Side-chain swaps in a nanobody modelled against the MPN domain of Patl_0046

The binder covers a mostly helical surface on the MPN domain of Patl_0046, a UPF0758 protein from Pseudoalteromonas atlantica. Exposed hydrophobic side chains lie there beside charged ones, with loops alongside. Nothing here has been assayed, and all structures and effects on binding are model predictions.

Target sequence: VFNSAQQTKHFLIAQLRDEPNEVFGMLLLDSQHQLIKFRKMFFGTIDSASVYPRVLVKQALEDNAAAVILTHNHPSGVAEPSQADEHITARIISAMSLLDIKVLDHLVVGDGVAVSFAERGLI

Starting nanobody (VHH): EVQLVESGGGLVQPGRSLTLSCAASGFTIGNKLLGWYRQAPGKQRELVAAIIDDIIVYADSVKGRFTISRDNAKNSIYLQMNSLRPEDTALYYCAILIFYLTSDGGQGADVYWGQGTQVTVSS

Structure prediction before any mutation:
Amino acid sequence: VFNSAQQTKHFLIAQLRDEPNEVFGMLLLDSQHQLIKFRKMFFGTIDSASVYPRVLVKQALEDNAAAVILTHNHPSGVAEPSQADEHITARIISAMSLLDIKVLDHLVVGDGVAVSFAERGLI
Amino acid sequence: EVQLVESGGGLVQPGRSLTLSCAASGFTIGNKLLGWYRQAPGKQRELVAAIIDDIIVYADSVKGRFTISRDNAKNSIYLQMNSLRPEDTALYYCAILIFYLTSDGGQGADVYWGQGTQVTVSS
């Protein structure tokens, strides 16, 4: 397991820094919150029509995840969560909870910075 | 209106078998996420088994003993419970997660629950 929220932020910033377009991904975690895998799930302009909770649920089941951390980048560099980000996060949480998969956080990645939904009280 | 009706519960001795049924009306079960859940007195509701498309998952406590199945022609899902143990005693619910398109082109999700059927395993 990552030892701090800062380690998670640094990892995701490094993973997404070179992406020219928006990427939506997730960290798949086991029951001890150890990283199973990081997967980039959707590419291109990320909006409500391009992110599908059903696809995320199926991938989490295939990877035997007990928990996930959601992430996406803003190529603009501004890491402020949008209202659309909040809506899709709520839909994903609802879908994952039916399978006892915990959504621990959603990190929005900008230019060298990451903003946590959990730290903002958005989760 | 969407309805889920469970049946097949009862009082059985340890080692015996039961088949639970969940009949859906008001929608077609198809490829939707379908699951069985249980809640023992004083415990939180837990996932027993779920199916989405061709993906099937089981709680560790029931693997090898329980089998979930789907019959689209009867618009029903089943839980075959073999080698029942006293710790399987619980109220069993079926649930369905229905994904739908929202007016903005995104994907919403609703969860529908049945009323539950009691399974009691005791000598």
């Amino acid at each position: 397991v990552f030892n701090s929220a800062q380690q998670t932020k640094h990892f995701l910033i490094a993973q997404l820094r070179d992406e020219p377009n928006e990427v939506f991904g997730m960290l798949l975690l086991d029951s001890q919150h150890q990283l199973i895998k990081f997967r980039k799930m959707f590419f291109g302009t990320i909006d409500s029509a391009s992110v599908y909770p059903r696809v995320l649920v199926k991938q989490a089941l295939e990877d035997n995840a007990a928990a996930v951390i959601l992430t996406h980048n803003h190529p603009s560099g501004v890491a402020e969560p949008s209202q659309a980000d909040e809506h899709i996060t709520a839909r994903i949480i609802s879908a994952m909870s039916l399978l006892d998969i915990k959504v621990l956080d959603h990190l929005v990645v900008g230019d060298g910075v990451a903003v946590s939904f959990a730290e903002r009280g958005l989760i | 209106e969407v309805q889920l009706v469970e049946s097949g519960g009862g009082l059985v001795q340890p080692g015996r078998s039961l088949t639970l049924s969940c009949a859906a009306s008001g929608f077609t079960i198809g490829n939707k996420l379908l699951g069985w859940y249980r809640q023992a007195p004083g415990k939180q509701r837990e996932l027993v088994a779920a199916i989405i498309d061709d993906i099937i998952v089981y709680a560790d406590s029931v693997k090898g003993r329980f089998t979930i199945s789907r019959d689209n022609a009867k618009n029903s899902i089943y839980l075959q419970m073999n080698s029942l143990r006293p710790e399987d005693t619980a109220l069993y619910y079926c649930a369905i997660l229905i994904f739908y398109l929202t007016s903005d082109g995104g994907q919403g999700a609703d969860v529908y629950w049945g009323q539950g059927t009691q399974v009691t395993v005791s000598s």

Numbering runs sequentially along each chain and follows no antibody scheme. At the start, the binder's CDR2 meets target Arg54, Lys58, Leu61 and Glu62, framework residues cover target Leu98 and Leu99, and CDR3 reaches from target Tyr52 across to Leu98. Each candidate is built on the incumbent, the best design so far, and compared with it.

On this prediction, A109F would make binding stronger. Binder Ala109, in CDR3, has no lasting contact, whereas the phenylalanine rests against target Ser94, Ala95 and Leu98. The ring probably covers helix surface that a methyl group cannot reach, outweighing the contacts that binder Leu97 and Phe99 lose with target Ala95. The swap is carried forward.

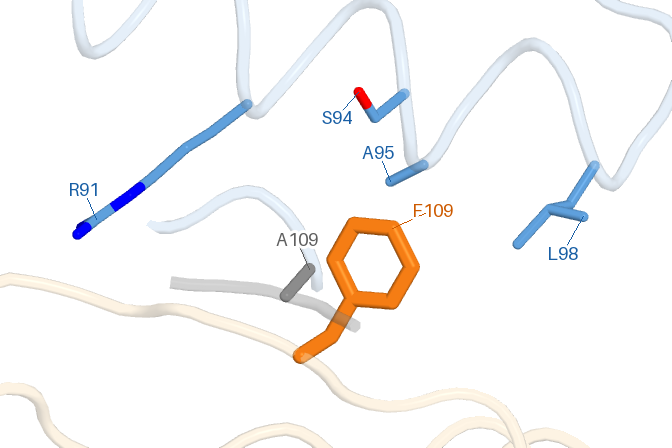
A109F, with the old side chain gray, the new one orange, and target Arg91, Ser94, Ala95 and Leu98 blue. In every panel, a dashed line is a polar contact in that particular model; only those that persist from model to model count as bonds in the text.

Should A50I be made, recognition of the target is expected to continue much as before. Binder Ala50, in CDR2, only grazes target Leu99, while isoleucine settles against it. The pairing is chemically compatible but brings no evident benefit, and the incumbent stands.

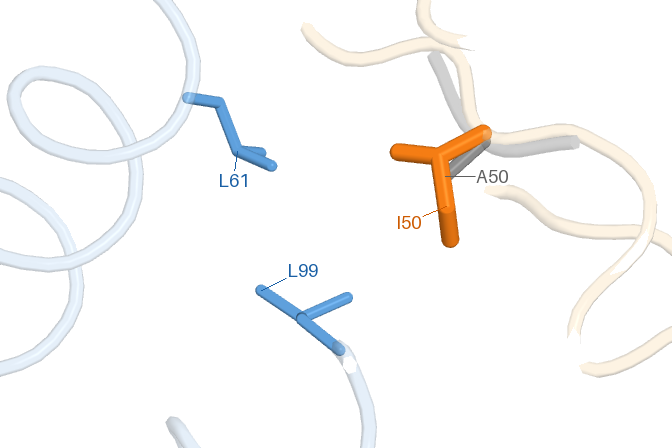
A50I beside target Leu61 and Leu99.

Here I52V is examined, and predicted binding is essentially unaffected. Binder Ile52, in CDR2, lies against target Arg54 and Lys58; the shorter valine merely brushes these and Leu61. Close packing at this position therefore seems dispensable. The incumbent keeps isoleucine.

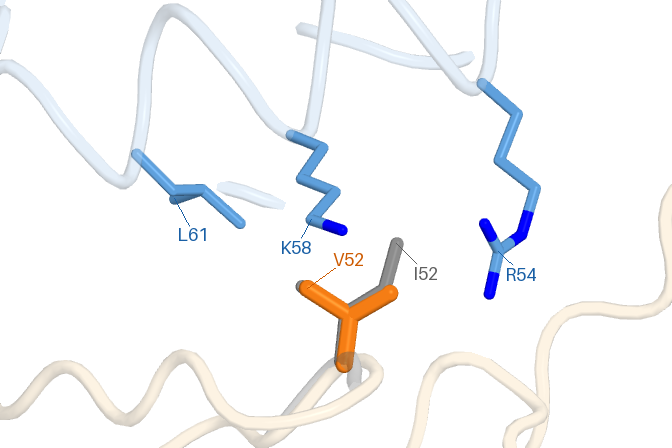
I52V with target Arg54, Lys58 and Leu61.

Upon K32T/F99D, the complex is predicted to form less readily. In CDR1, binder Lys32 has no steady partner, and threonine scarcely reaches target Arg54. In CDR3, Phe99 gives up its packing on target Pro53 and Arg54 for an aspartate salt bridge to Arg54. Binder Asp54 gains a salt bridge to target Lys58, but binder Asn31 and Gln107 lose their hydrogen bonds with target Arg54. The new charge pairs apparently fail to repay these losses, although neither swap is isolated. Both are dropped.

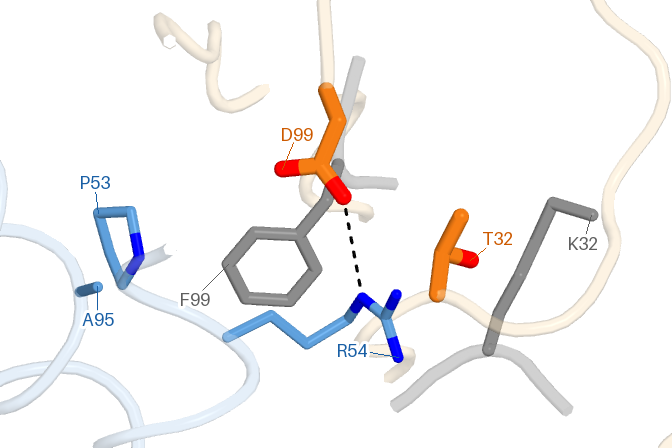
K32T/F99D near target Pro53, Arg54 and Ala95.

F109P yields a binder that is modelled to grip the target less firmly than the incumbent does. Proline keeps none of the ring's contacts with target Ser94, Ala95 and Leu98. The pose shifts, and binder Gln107 lets go of target Tyr52, Pro53 and Arg54. Loss of the ring is a likely cause, perhaps compounded by proline's constraint on the CDR3 backbone. Phenylalanine stays.

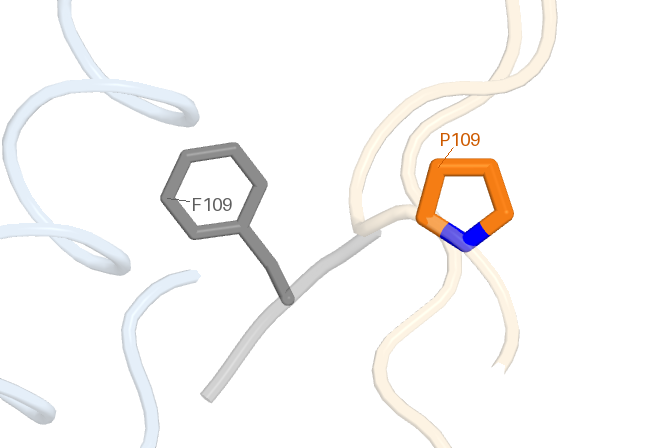
F109P, with the old binder laid onto the new pose and no target residue near enough to draw.

By this prediction, D104S would make binding little different. Binder Asp104, in CDR3, hydrogen-bonds to Ser48 in a target loop, which the replacement serine hardly touches. That bond seems to contribute little, perhaps because water can substitute for it. The swap is not kept.

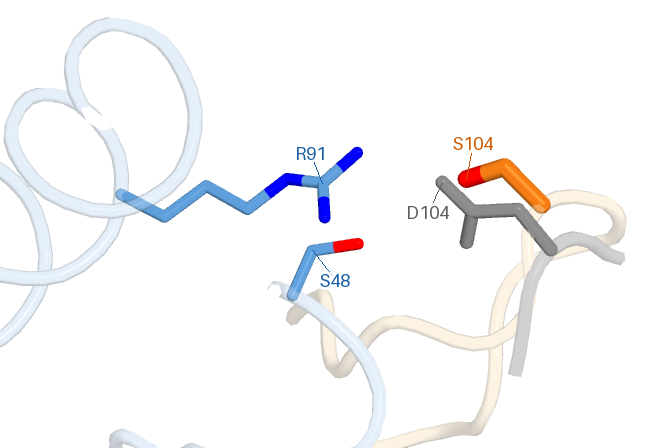
D104S near target Ser48 and Arg91.

Should T102D/G106P be made, modelled recognition will stay about level. Both positions are in CDR3. Binder Thr102 packs against target Arg91, and aspartate forms a salt bridge there instead. Where binder Gly106 makes only glancing contact, proline fits against target Ser48, His87, Ile88 and Arg91, and its backbone hydrogen-bonds to that arginine. The contacts do not explain why this richer interface fares no better. Neither swap is retained.

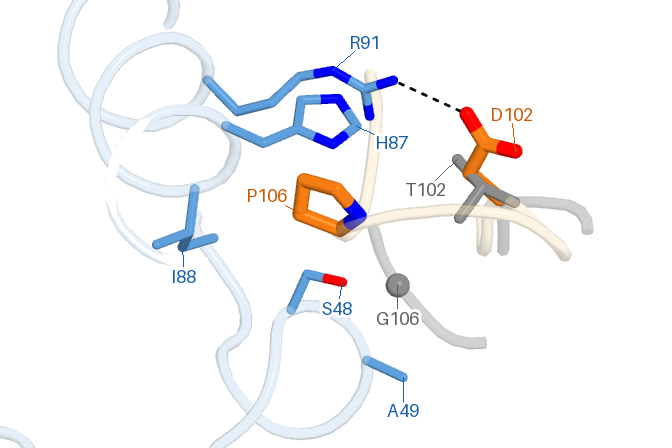
T102D/G106P among target Ser48, Ala49, His87, Ile88 and Arg91.

The next candidate carries D104Q, and computed binding is largely unaffected. Glutamine loses the aspartate's hydrogen bond to target Ser48 and finds no stable replacement. Together with the serine variant, this suggests that neither the bond nor the charge matters much. The incumbent is unchanged.

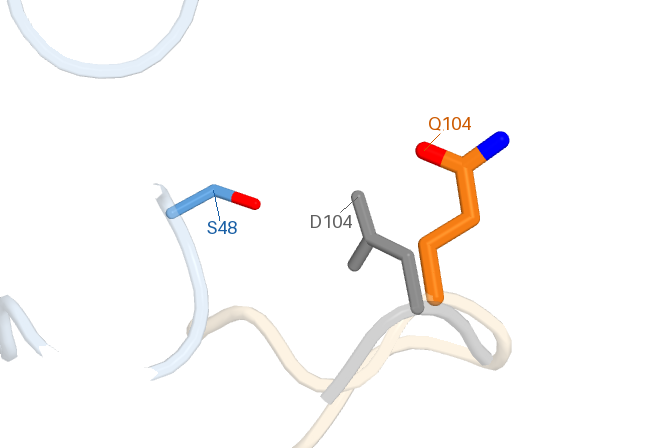
D104Q beside target Ser48.

Upon A50D, the complex is predicted to form far less readily. The model cannot place this binder reliably, so its new contacts are unknown. Binder Ala50 sits close to target Leu99, and a carboxylate there would presumably shed water without finding a polar partner. Since the bulkier isoleucine is tolerated, charge is a likelier cause than size. Alanine remains.

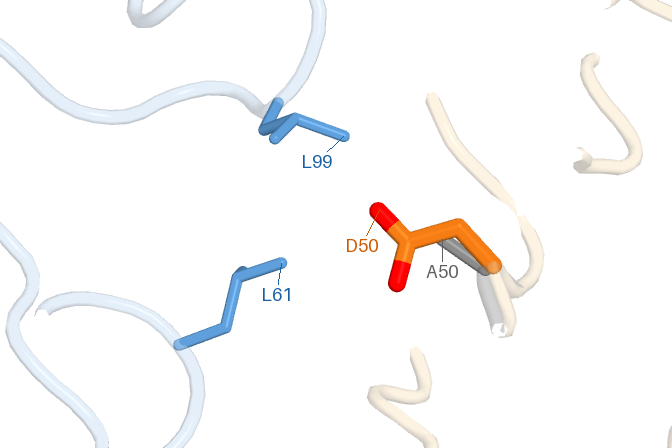
A50D laid onto the earlier design's pose, with target Leu61 and Leu99.

F99E yields a binder expected to hold the target less firmly than the incumbent. Glutamate still lies against target Arg54 but lacks the ring's contact with Pro53. Binder Gln107 also loses its hold on both, while gaining a backbone hydrogen bond with target Ser48. As with the aspartate candidate, the inference is that this site favors a broad nonpolar face over an acid, despite the nearby arginine. The swap is discarded.

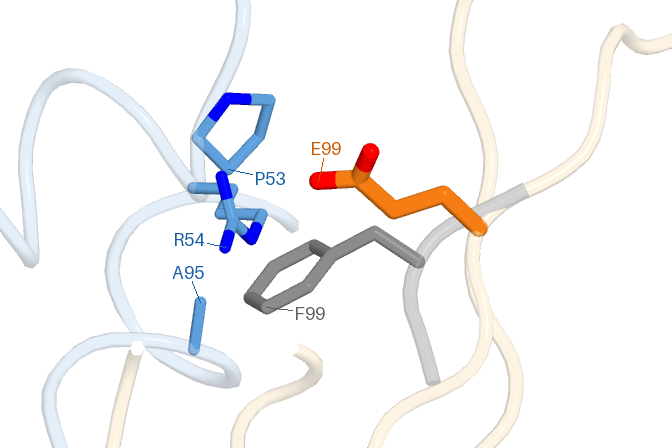
F99E with target Pro53, Arg54 and Ala95.

On this prediction, I55V/G106Q would strengthen binding. In CDR2, valine preserves the isoleucine's packing against target Lys58, Leu61 and Glu62. In CDR3, glutamine touches the target only lightly, as glycine does. Nearby, binder Leu101 gains packing on target Ala49, binder Gly105 hydrogen-bonds to target Ser48, and binder Gln107 moves its hydrogen bond from the backbone of target Arg54 to that of Ala49. A reseated CDR3 may explain the gain, but neither swap can be credited alone. Both enter the incumbent.

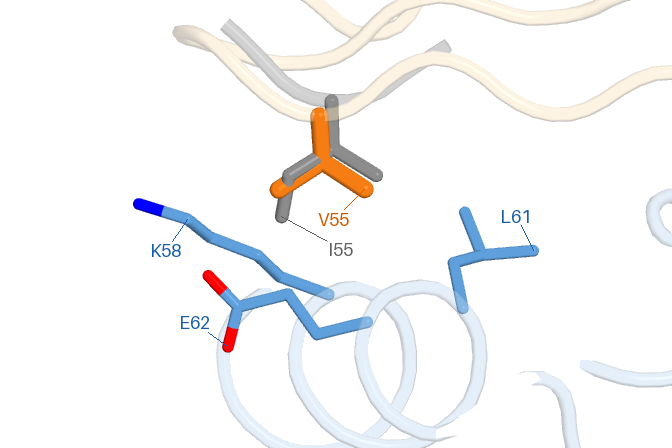
I55V against target Lys58, Leu61 and Glu62.

Should F109Y be made, predicted recognition will deteriorate. Tyrosine keeps the phenylalanine's contacts with target Ser94, Ala95 and Leu98 and adds hydrogen bonding to the backbone of Ser94 and Ala95. The contacts alone do not account for the decline; possibly burying the hydroxyl costs more than its bonds return. Phenylalanine is retained.

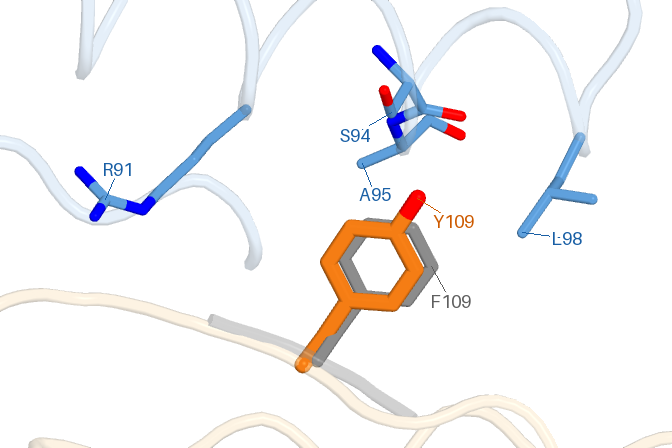
F109Y beside target Arg91, Ser94, Ala95 and Leu98.

Here D53N is examined, and modelled binding is greatly diminished. Binder Asp53, in CDR2, forms salt bridges with target Arg54 and Lys58. Asparagine still packs against the lysine and hydrogen-bonds to the arginine, but the ionic pairing is gone. Because the two side chains are so alike in shape, the negative charge is probably what counts. Aspartate stays.

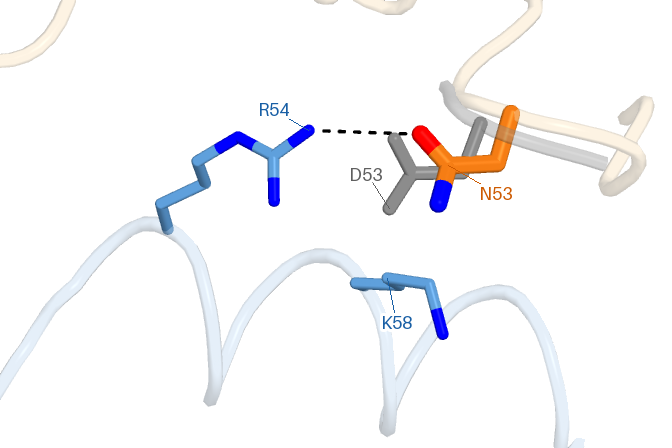
D53N with target Arg54 and Lys58.

Upon L97V, the complex is expected to form about as readily. Leucine and valine at this CDR3 position both rest on target Leu98, so a smaller hydrophobic side chain appears sufficient. The incumbent keeps leucine.

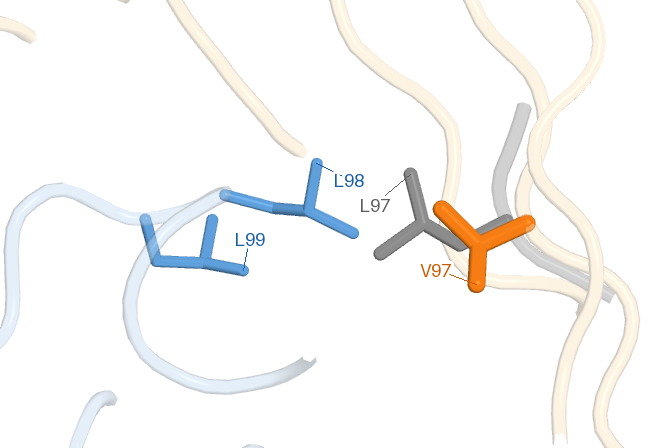
L97V near target Leu98 and Leu99.

G108D yields a binder predicted to grip the target more firmly than the incumbent. Binder Gly108, in CDR3, has no persistent contact, whereas aspartate lies along target Arg91 and forms a salt bridge with it. The swap plausibly helps because it adds a charge pair without removing a packing side chain, although binder Gly105 loses its hydrogen bond to target Ser48. It is kept.

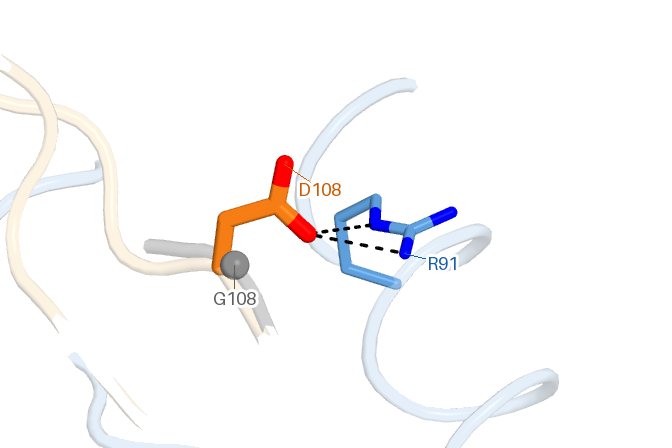
G108D beside target Arg91.

The best design overall carries I55V/G106Q/G108D/A109F, and its predicted binding ranks far above that of the start.

Final sequence: EVQLVESGGGLVQPGRSLTLSCAASGFTIGNKLLGWYRQAPGKQRELVAAIIDDVIVYADSVKGRFTISRDNAKNSIYLQMNSLRPEDTALYYCAILIFYLTSDGQQDFDVYWGQGTQVTVSS

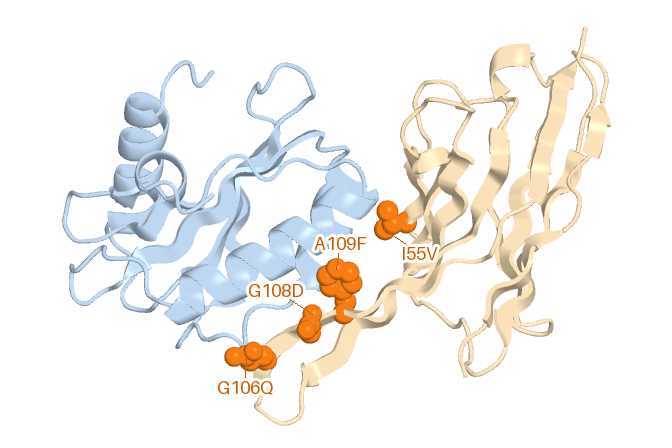
The whole final complex, with the target pale blue, the binder pale orange and side chains that differ from the start as orange spheres.

The predictions favor a binder that combines hydrophobic cover with precisely placed acids. They favor phenylalanine at binder position 109, against target Ser94, Ala95 and Leu98, and at 99, against target Pro53 and Arg54. Binder Leu33, Tyr37 and Leu47, never varied here, help cover target Leu98 and Leu99. Aspartate is preferred at binder position 53, facing target Arg54 and Lys58, and at 108, facing target Arg91. Binder Val55 and Gln106 are supported only as a pair. Binder positions 50, 52 and 97 tolerate the aliphatic alternatives tried, and 104 accepts neutral polar residues.

The predictions weigh most heavily against an acid at binder position 50 and against neutralizing 53. They also disfavor acids at 99 and alanine, proline or tyrosine at 109. An added hydrogen bond or salt bridge does not by itself improve predicted binding, least of all when it displaces a well-packed ring.